The target is the TPRKB-like subunit of the EKC/KEOPS complex from Neoptera, and the sequence shown may be only one domain of it: MSDDLNVFCEELDSCTGLRISIALLRNVENSKDVKAKVMSGSLQCAVIKASLIVDPCQVVVAANRAAIGLSTGTMVTRSVYTELLFNLSISKNISQSLIKFGVHEDDQDILVATFDKQDASSIDSVLSEIVGRLVPLSELRNICDRKLVCKSYKVGDLEAKTTTLLDSVVSRIATSEFVSH
The starting design is a minibinder of 92 residues: MSPLFEEILEEQKEIVKKNTRDNPTLQKMFIRVLTSRIKLLAAEIGGKVSDEEIEKQYEKLRKKLKKEKKKLITAELFQMFFKFFAKLRKLR

Here is the predicted structure of the unmutated complex.
Amino acid sequence: MSDDLNVFCEELDSCTGLRISIALLRNVENSKDVKAKVMSGSLQCAVIKASLIVDPCQVVVAANRAAIGLSTGTMVTRSVYTELLFNLSISKNISQSLIKFGVHEDDQDILVATFDKQDASSIDSVLSEIVGRLVPLSELRNICDRKLVCKSYKVGDLEAKTTTLLDSVVSRIATSEFVSH
Amino acid sequence: MSPLFEEILEEQKEIVKKNTRDNPTLQKMFIRVLTSRIKLLAAEIGGKVSDEEIEKQYEKLRKKLKKEKKKLITAELFQMFFKFFAKLRKLR
Repeated sequence: MSDDLNVFCEELDSCTGLRISIALLRNVENSKDVKAKVMSGSLQCAVIKASLIVDPCQVVVAANRAAIGLSTGTMVTRSVYTELLFNLSISKNISQSLIKFGVHEDDQDILVATFDKQDASSIDSVLSEIVGRLVPLSELRNICDRKLVCKSYKVGDLEAKTTTLLDSVVSRIATSEFVSH
Repeated sequence: MSPLFEEILEEQKEIVKKNTRDNPTLQKMFIRVLTSRIKLLAAEIGGKVSDEEIEKQYEKLRKKLKKEKKKLITAELFQMFFKFFAKLRKLR
């Protein structure tokens, strides 16, 4: 029941055969335990620092890139979940990207994302491991630090006058692999 | 935005639609990204590159897209788009 009301679900590019499920949790009490389980692999999900996320579309774009990387054998990290976190960043430093966008031990607001094939759904199992309040994704507007996001993605003045922050961020995520080295 | 950039946008929208037909939410998101990036490019170029040069560079993109006989994944499509954008930025 709570999954249907507060879980965002999206089909990714058809070549991947995957869906992404996204949930927002507030007042999380066990982020330290969750981080440990994700790092050990006993919990299969991405746990994302909610203050850096403008909208679920930001996660979907990063997830789509990760899923394509998985299906084409071009991932730069060891799992599709670390790949999602890496793709949220504009940094080419893997460790820095995972530290910035991944959950910290004392985080109270987190996004949880799972990849699933067709009719499978693993997000309920993941959510059962997290002590916190499942809320509508619309609450991101109250959590997101938009000034920090703008700084993190290096959005300039002309761009800020021309496009929305979400479009600037999503465009960078969608195009980061094409940036000149 | 100039009629030339509007024409480019509409052509590129159609290519995105063809390559995301099975994913309507992703389609809307990518068209939104494409629209915002072309608007930004048009603002950045702003008369600094002639329409003739823009058309020349766009024709190179159009030829590359015609060579692709199979359905492109979204990353390949955006890679091709942003190479065209980068070229125009260098010419301004």

All structures and binding effects described here are computed, and none has been measured. In its modelled complex, the starting design lies against two target helices and a neighbouring loop, and most of its contacts come from its own helix 2. At one end of that helix, Thr25 hydrogen-bonds to the target's Glu10, while Leu26 and the nearby loop residue Asn23 sit against Asp13. Further along, Met29 packs against Cys57 and Val61, Val33 against Val170 and Ser171, and Leu40 against Leu158 and Glu159. Two arginines add charge pairing, Arg32 with Asp167 and Arg37 with Glu159. The binder's helix 4 contributes Thr74, Gln79 and Phe82, which meet Asp13, Phe178 and Thr175 respectively.

The first mutant carries T25V/V33A. Thr25 hydrogen-bonds to Glu10 of the target, and Val33 packs against Val170 and Ser171. In comparison to the starting design, the binder carrying both mutations shows a predicted gain in affinity for the target. Val25 now packs against Leu12, Asp13 and Asn64, and its backbone hydrogen-bonds to Asp13; Ala33 keeps only Ser171. Arg37 loses its salt bridge with Glu159. A likely reason for the gain is that nonpolar valine suits the surface around Leu12 better than threonine does, though the pair is not separated. Both mutations enter the working design.

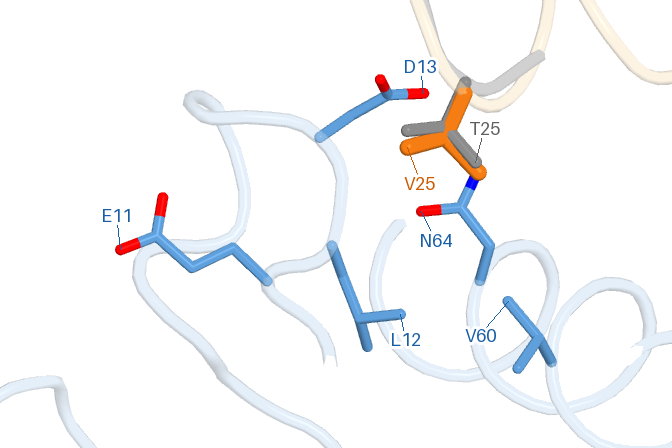
Close-up of T25V, with the old side chain in gray (the old binder laid onto the new pose), the new one in orange, and target residues Leu12, Asp13 and Asn64 among those in blue. These views use one predicted model apiece and draw its polar contacts as dashes; the discussion ignores those that don't recur across predictions.

The next mutant is D22T/V25Q/L26K/F30G. Asp22 only grazes the target's Ser14, Val25 has the contacts just described, Leu26 hydrogen-bonds to Asp13 through its backbone, and Phe30 packs against Ala174 and Phe178. If the binder undergoes these four mutations, its complex with the target is predicted to form less readily. Gln25 regains a hydrogen bond to Glu10 and keeps its other contacts, and Lys26 keeps its backbone bond, but Gly30 has no steady contact. The missing aromatic side chain at position 30 is a probable contributor. The working design is unchanged.

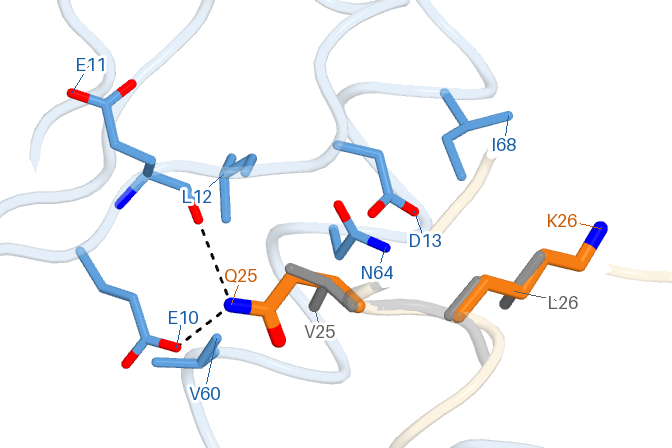
Close-up of V25Q and L26K beside target residues Glu10, Leu12, Asp13 and Asn64.

L40N/A43M/Q79I/F82V changes both helices. Leu40 packs against Leu158 and Glu159, Ala43 lightly meets Leu158 and Thr162, Gln79 lightly meets Phe178, and Phe82 packs against Thr175 and Val179. The result logged for this mutant is a greatly worsened predicted affinity for the target. The model gives no reliable placement of the binder, so no new contacts can be described. Polar asparagine is probably a poor substitute for leucine beside Leu158, but the four mutations share the loss. None is kept.

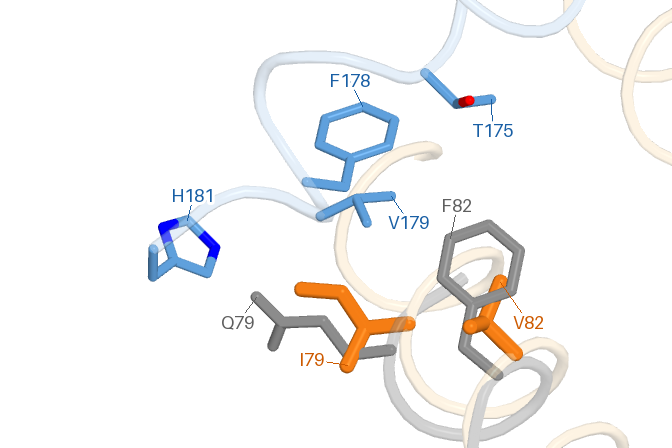
Close-up of Q79I and F82V, with the mutant laid onto the earlier pose near target residues Thr175, Phe178 and Val179.

The mutant M29R/F30I alters two neighbours on helix 2. Met29 packs against Cys57 and Val61 of the target, and Phe30 against Ala174 and Phe178. The effect of the pair on binding, judged against the working design, is a large predicted reduction. Again the complex has no dependable modelled pose. Arg29 would bring a positive charge to a largely nonpolar patch, which may account for part of the loss; the share due to Ile30 is unknown. The working design keeps Met29 and Phe30.

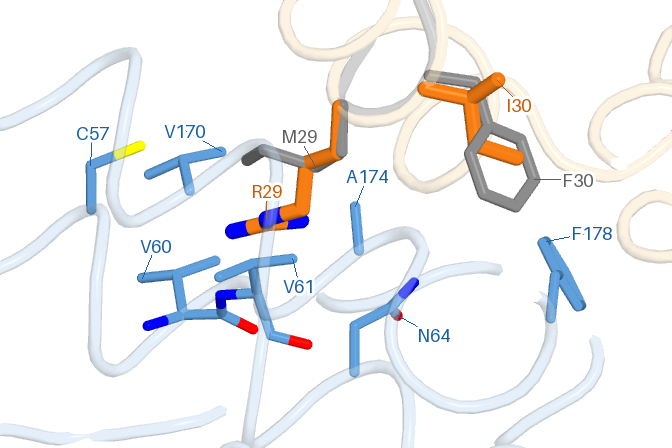
Close-up of M29R and F30I, with the mutant laid onto the earlier pose near target residues Cys57, Val61, Ala174 and Phe178.

T35N/F85L concerns two residues, one on helix 2 and one on helix 4, that have no steady contact with the target. Once these mutations are introduced, the binder becomes, by prediction, a tighter binder. Asn35 and Leu85 still do not touch the target. Elsewhere, Arg37 regains its salt bridge with Glu159 but loses a hydrogen bond to Ser171, and the Gln79 side chain now hydrogen-bonds to the backbone of Phe178. These shifts accompany the gain, but the contacts do not show how the mutations cause it. Both are carried forward.

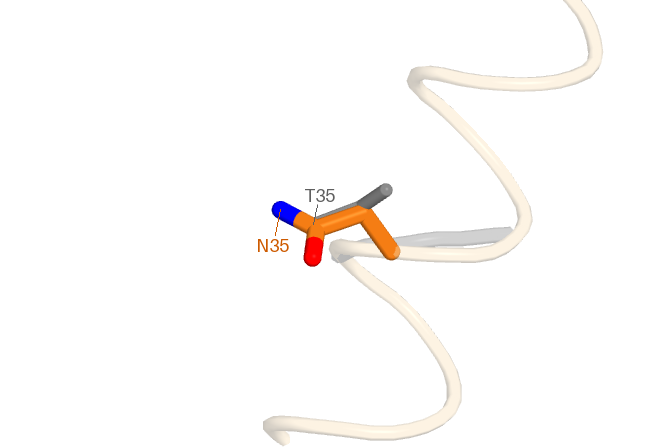
Close-up of T35N, where no target residue lies close enough to be drawn.

In S36A/Q79K, the old Ser36 hydrogen-bonds to the target's Ser171, and the Gln79 side chain bonds to the backbone of Phe178 and packs against that residue. In comparison to the working design, this mutant shows essentially no predicted change in affinity for the target. Ala36 packs against Thr163 and Asp167, while Lys79 loses steady contact. Lys28 gains a salt bridge with Glu10, whereas Arg37 loses its bridge with Glu159. Gains and losses may simply offset one another. The working design stays as it is.

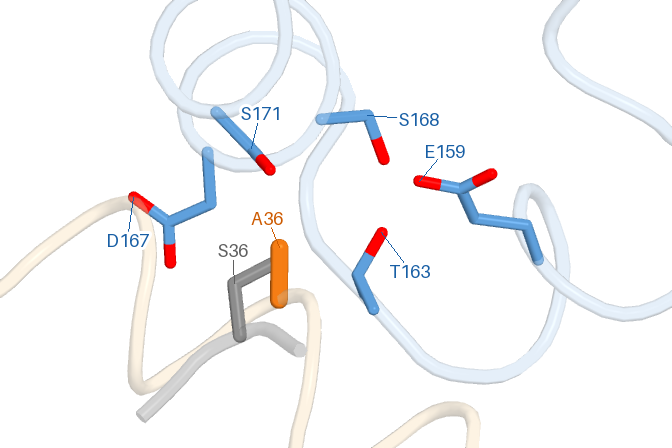
Close-up of S36A beside target residues Thr163, Asp167 and Ser171.

P24D/R32F/A33G/F82A spans both helices. Pro24 makes slight contact with Asp13, Arg32 packs against Leu166 and forms a salt bridge with Asp167, Ala33 packs against Ser171, and Phe82 packs against Thr175 and Val179. If the binder undergoes these mutations, its complex with the target is predicted to form far less readily. No trustworthy pose emerges. Phenylalanine cannot replace arginine's charge opposite Asp167, a plausible part of the cost, although the four effects cannot be separated. All four mutations are dropped.

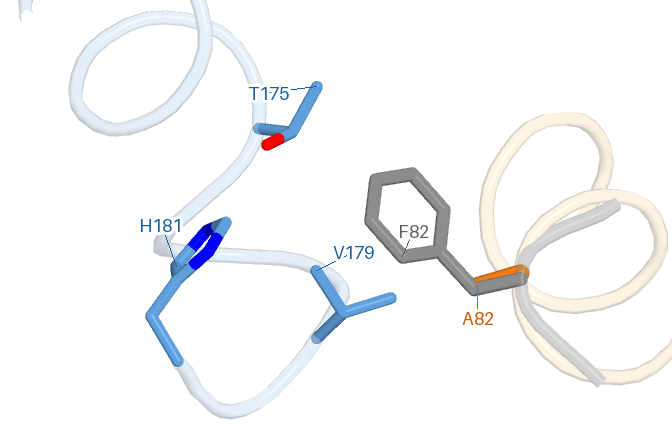
Close-up of F82A, with the mutant laid onto the earlier pose near target residues Thr175 and Val179.

The mutant D22E/N23K/R37K/L40A changes Asp22, which grazes Ser14; Asn23, which packs against Asp13; Arg37, which pairs with Glu159 and packs against Ser171 but lies near the like-charged Arg172; and Leu40, which packs against Leu158 and Glu159. The logged outcome is a worsened predicted affinity for the target. Glu22 and Lys23 keep their predecessors' contacts. Lys37 remains near Arg172 without the salt bridge, and Ala40 makes only slight contact with Glu159, Thr162 and Thr163. Alanine's smaller nonpolar surface probably contributes to the loss. The working design is retained.

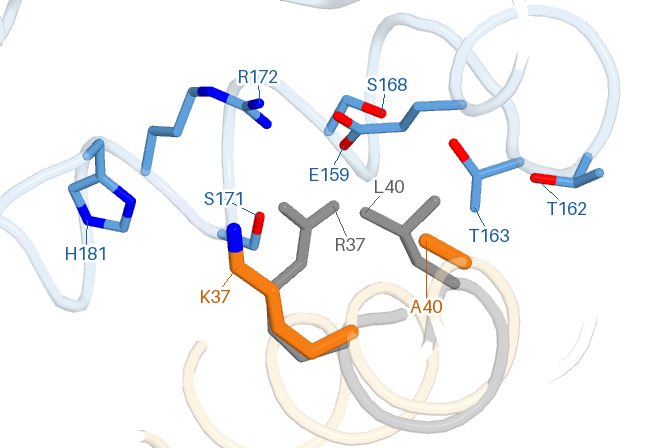
Close-up of R37K and L40A beside target residues Glu159, Thr162, Ser171 and Arg172.

N23L/R37Q/K39Y/F78H again includes Asn23 and Arg37, with the contacts just given. Lys39 packs against Thr162, and Phe78 packs against Thr175 and Phe178. The effect of this set on binding, judged against the working design, is a large predicted reduction. Leu23 still packs against Asp13, His78 keeps both old contacts and adds Ala174, and Gln37 and Tyr39 touch the target only lightly. Phe30 and Thr74 lose their packing against Phe178. Histidine's greater polarity may be unhelpful here, but the contacts do not explain so large a loss. Nothing is carried forward.

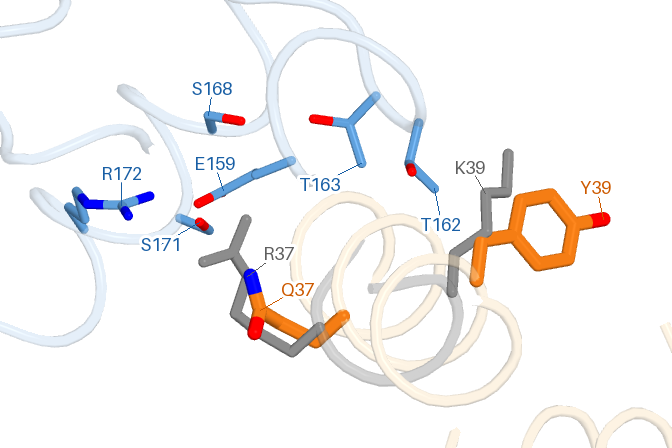
Close-up of R37Q and K39Y beside target residues Glu159, Thr162 and Ser171.

L26M/R37D/A75K/F78M replaces Leu26, whose backbone bonds to Asp13; Arg37, paired with Glu159; Ala75, packed against Phe178; and Phe78, packed against Thr175 and Phe178. Once these mutations are introduced, the binder becomes neither a clearly tighter nor a clearly weaker binder, by prediction. Met26 keeps the backbone bond. Asp37 hydrogen-bonds to Ser171 but sits near the like-charged Glu159. Lys75 gains a salt bridge with Glu177, while Met78 makes only slight contact with Phe178. The new charge pair may compensate for the weaker packing. The working design does not change.

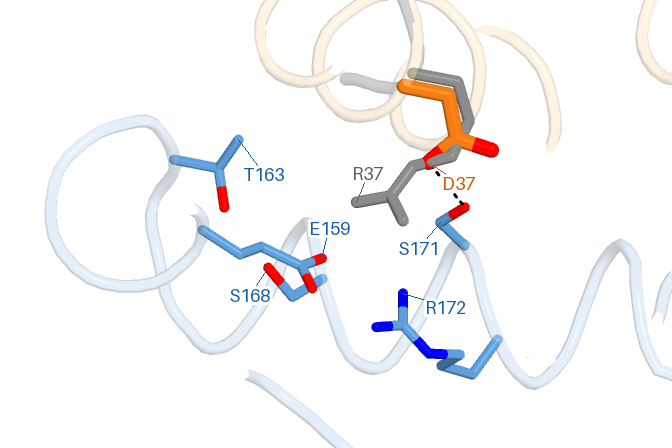
Close-up of R37D beside target residues Glu159, Ser171 and Arg172.

The mutant L26M/F30Y/S36L/R37D starts from the same Leu26 and Arg37. Phe30 packs against Ala174 and Phe178, and Ser36 hydrogen-bonds to Ser171. In comparison to the working design, the binder carrying all four mutations shows a predicted gain in affinity for the target. Met26 keeps its backbone bond and also packs against Val61, Asn64, Arg65 and Ala174. Tyr30 retains both old contacts and adds Thr175, Leu36 packs against Thr163, Asp167 and Ser168, and Asp37 has no steady contact. The broader packing of Met26, Tyr30 and Leu36 is a likely source of the gain, with no single mutation isolated. All four join the working design.

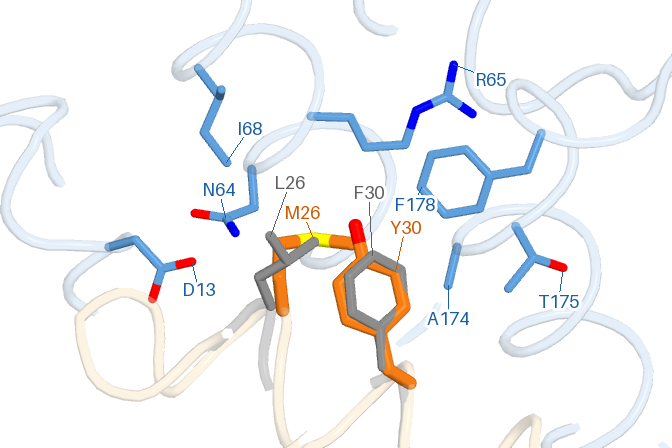
Close-up of L26M and F30Y beside target residues Asn64, Arg65, Ala174, Thr175 and Phe178.

N23Q/L36A alters Asn23, which packs against Asp13, and Leu36, which packs against Thr163, Asp167 and Ser168. If the binder undergoes these two mutations, its complex with the target is predicted to form about as readily. Gln23 still packs against Asp13, and Ala36 loses only Ser168. Val25 gains Val60 and Val61, whereas Met26 gives up Val61, Asn64 and Arg65. The redistributed packing may explain the balance. The working design keeps Asn23 and Leu36.

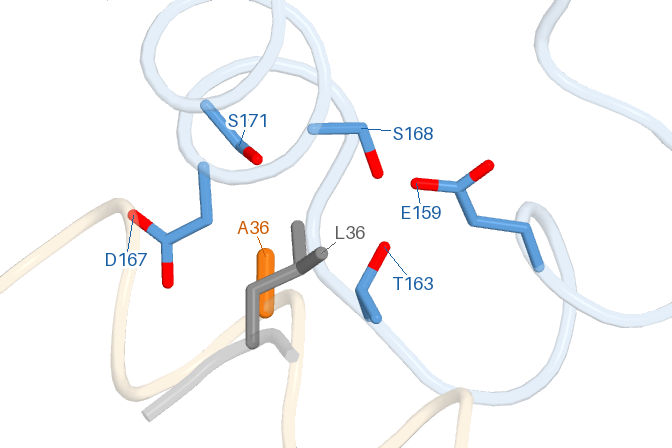
Close-up of L36A beside target residues Thr163, Asp167 and Ser168.

In D22L/M26Y/A33Y/K39N, Asp22 grazes Ser14, Met26 has the broad contacts described above, Ala33 packs against Ser171, and Lys39 lightly touches Thr162. The outcome logged is a greatly worsened predicted affinity for the target. No reliable pose is available from which to read new contacts. Tyrosine is far larger than alanine, so crowding at position 33 is one possible cause among the four mutations. The working design is unaltered.

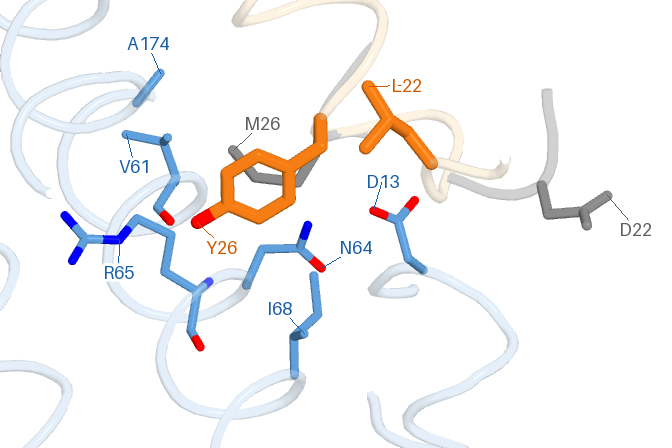
Close-up of D22L and M26Y, with the mutant laid onto the earlier pose near target residues Asp13, Val61, Asn64 and Arg65.

L36Y/A43L places larger side chains at two helix 2 positions. Leu36 packs against Thr163, Asp167 and Ser168, and Ala43 against Leu158. The effect of the pair on binding, judged against the working design, is a large predicted reduction. Yet Tyr36 hydrogen-bonds to Glu159, Ser168 and Arg172 and packs widely, while Leu43 packs against Thr162. Met29 loses Val170, Tyr30 loses Thr175, and Leu40 loses Leu158. The added bulk may disturb these neighbours, so new contacts alone do not ensure a better prediction. Neither mutation is kept.

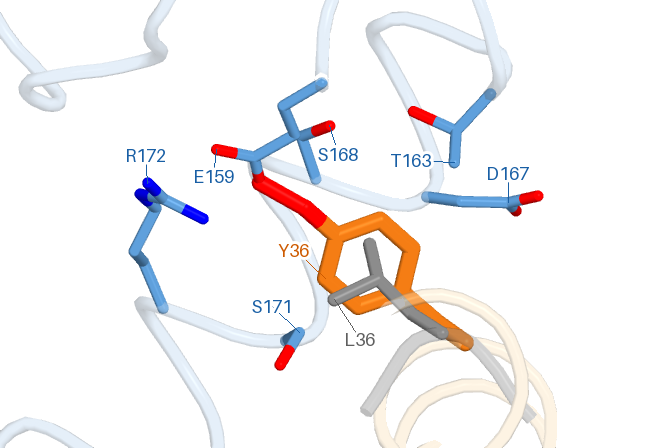
Close-up of L36Y beside target residues Glu159, Asp167, Ser168 and Arg172.

A75Q/F78M returns to helix 4, where Ala75 packs against Phe178 and Phe78 against Thr175 and Phe178. Once these mutations are introduced, the binder becomes a weaker binder, by prediction. Met78 retains Phe178 but loses Thr175, and Gln75 touches Glu177 and Phe178 only lightly. Loss of the aromatic ring at position 78 may matter, although F78M is neutral in its earlier combination with A75K, so its cost seems to depend on its companions. The working design keeps Ala75 and Phe78.

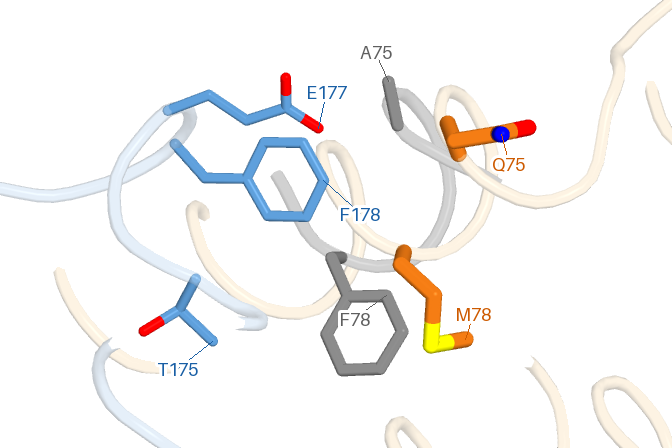
Close-up of A75Q and F78M beside target residues Thr175, Glu177 and Phe178.

The mutant A33P/E44L changes Ala33, packed against Ser171, and Glu44, packed against Leu158. In comparison to the working design, it shows a large predicted loss of affinity for the target. The model offers no dependable pose. Proline generally disrupts the middle of a helix, which is a likely reason, though the effect of Leu44 is not separated from it. Ala33 and Glu44 remain.

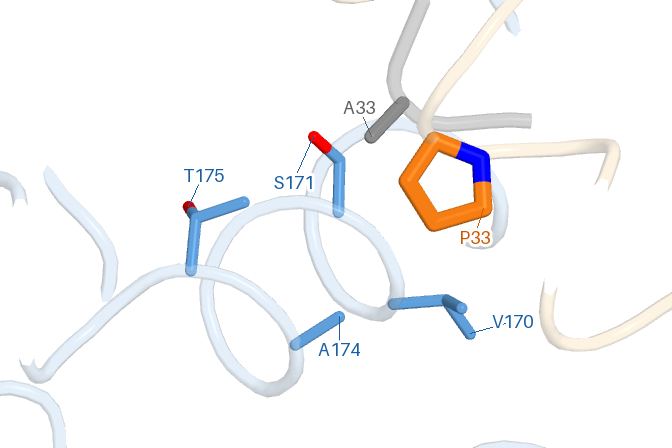
Close-up of A33P beside target residues Val170, Ser171 and Ala174.

Q27R/L40Q pairs Gln27, which has no steady target contact, with Leu40, which packs against Leu158 and Glu159. If the binder undergoes both mutations, its complex with the target is predicted to form far less readily. Arg27 still makes no steady contact. Gln40 packs against Glu159 and Thr163 and hydrogen-bonds to Thr162, but no longer packs against Leu158. The likely reason is that polar glutamine is a poor replacement for leucine at this nonpolar contact. The working design keeps Gln27 and Leu40.

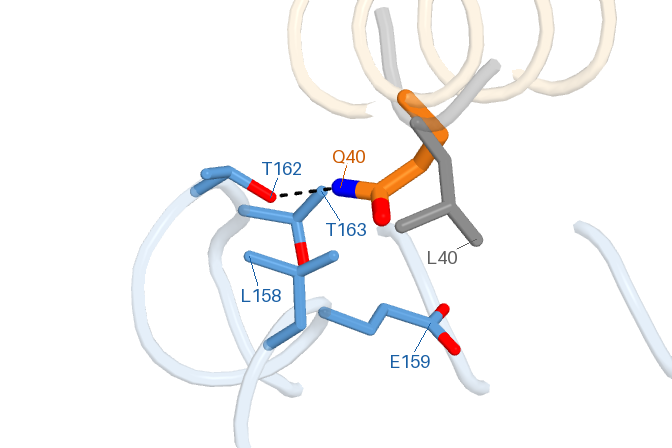
Close-up of L40Q beside target residues Leu158, Glu159, Thr162 and Thr163.

The overall best is therefore the binder carrying T25V/L26M/F30Y/V33A/T35N/S36L/R37D/F85L, with a large predicted gain in affinity over the starting design: MSPLFEEILEEQKEIVKKNTRDNPVMQKMYIRALNLDIKLLAAEIGGKVSDEEIEKQYEKLRKKLKKEKKKLITAELFQMFFKFLAKLRKLR

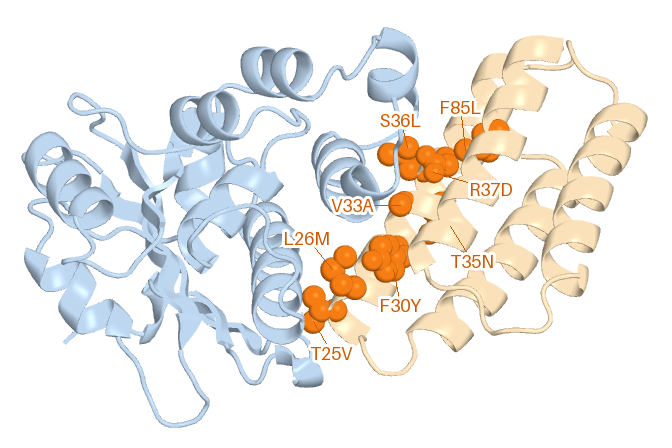
The whole final complex, with the target in pale blue, the binder in pale orange, and the side chains that differ from the starting design as orange spheres.

The predictions favor a binder whose helix 2 presents a mostly nonpolar face to the target. Position 40 has the most consistent support: leucine packs against Leu158, and asparagine, alanine and glutamine all appear in weakened mutants, though never alone. Valine at 25 and methionine at 26 and 29 suit the patch formed by Leu12, Val61 and their neighbours. Position 30 favors a large aromatic side chain against Ala174 and Phe178; phenylalanine and tyrosine both serve, whereas glycine and isoleucine occur in weaker combinations. Position 33 favors small alanine, and glycine, tyrosine and proline there all accompany large losses. On helix 4, Phe78 is the safer choice beside Thr175 and Phe178, with methionine's effect dependent on context.

Polar and charged groups have narrower roles. Arg32 is best kept opposite Asp167, and Asn23 can give way to glutamine without clear predicted cost. By contrast, the salt bridge from Arg37 to Glu159 appears dispensable, since aspartate at 37 occurs in both a neutral and an improved mutant. Leucine at 36 belongs to an improved combination, but alanine performs about as well, so its own contribution is uncertain. What the predictions advise against is polar replacement of Leu40, charge at position 29, proline within helix 2, and added bulk at positions 33, 36 and 43. Because most of these mutations are tested in company, each remains a preference to check singly, not an established rule.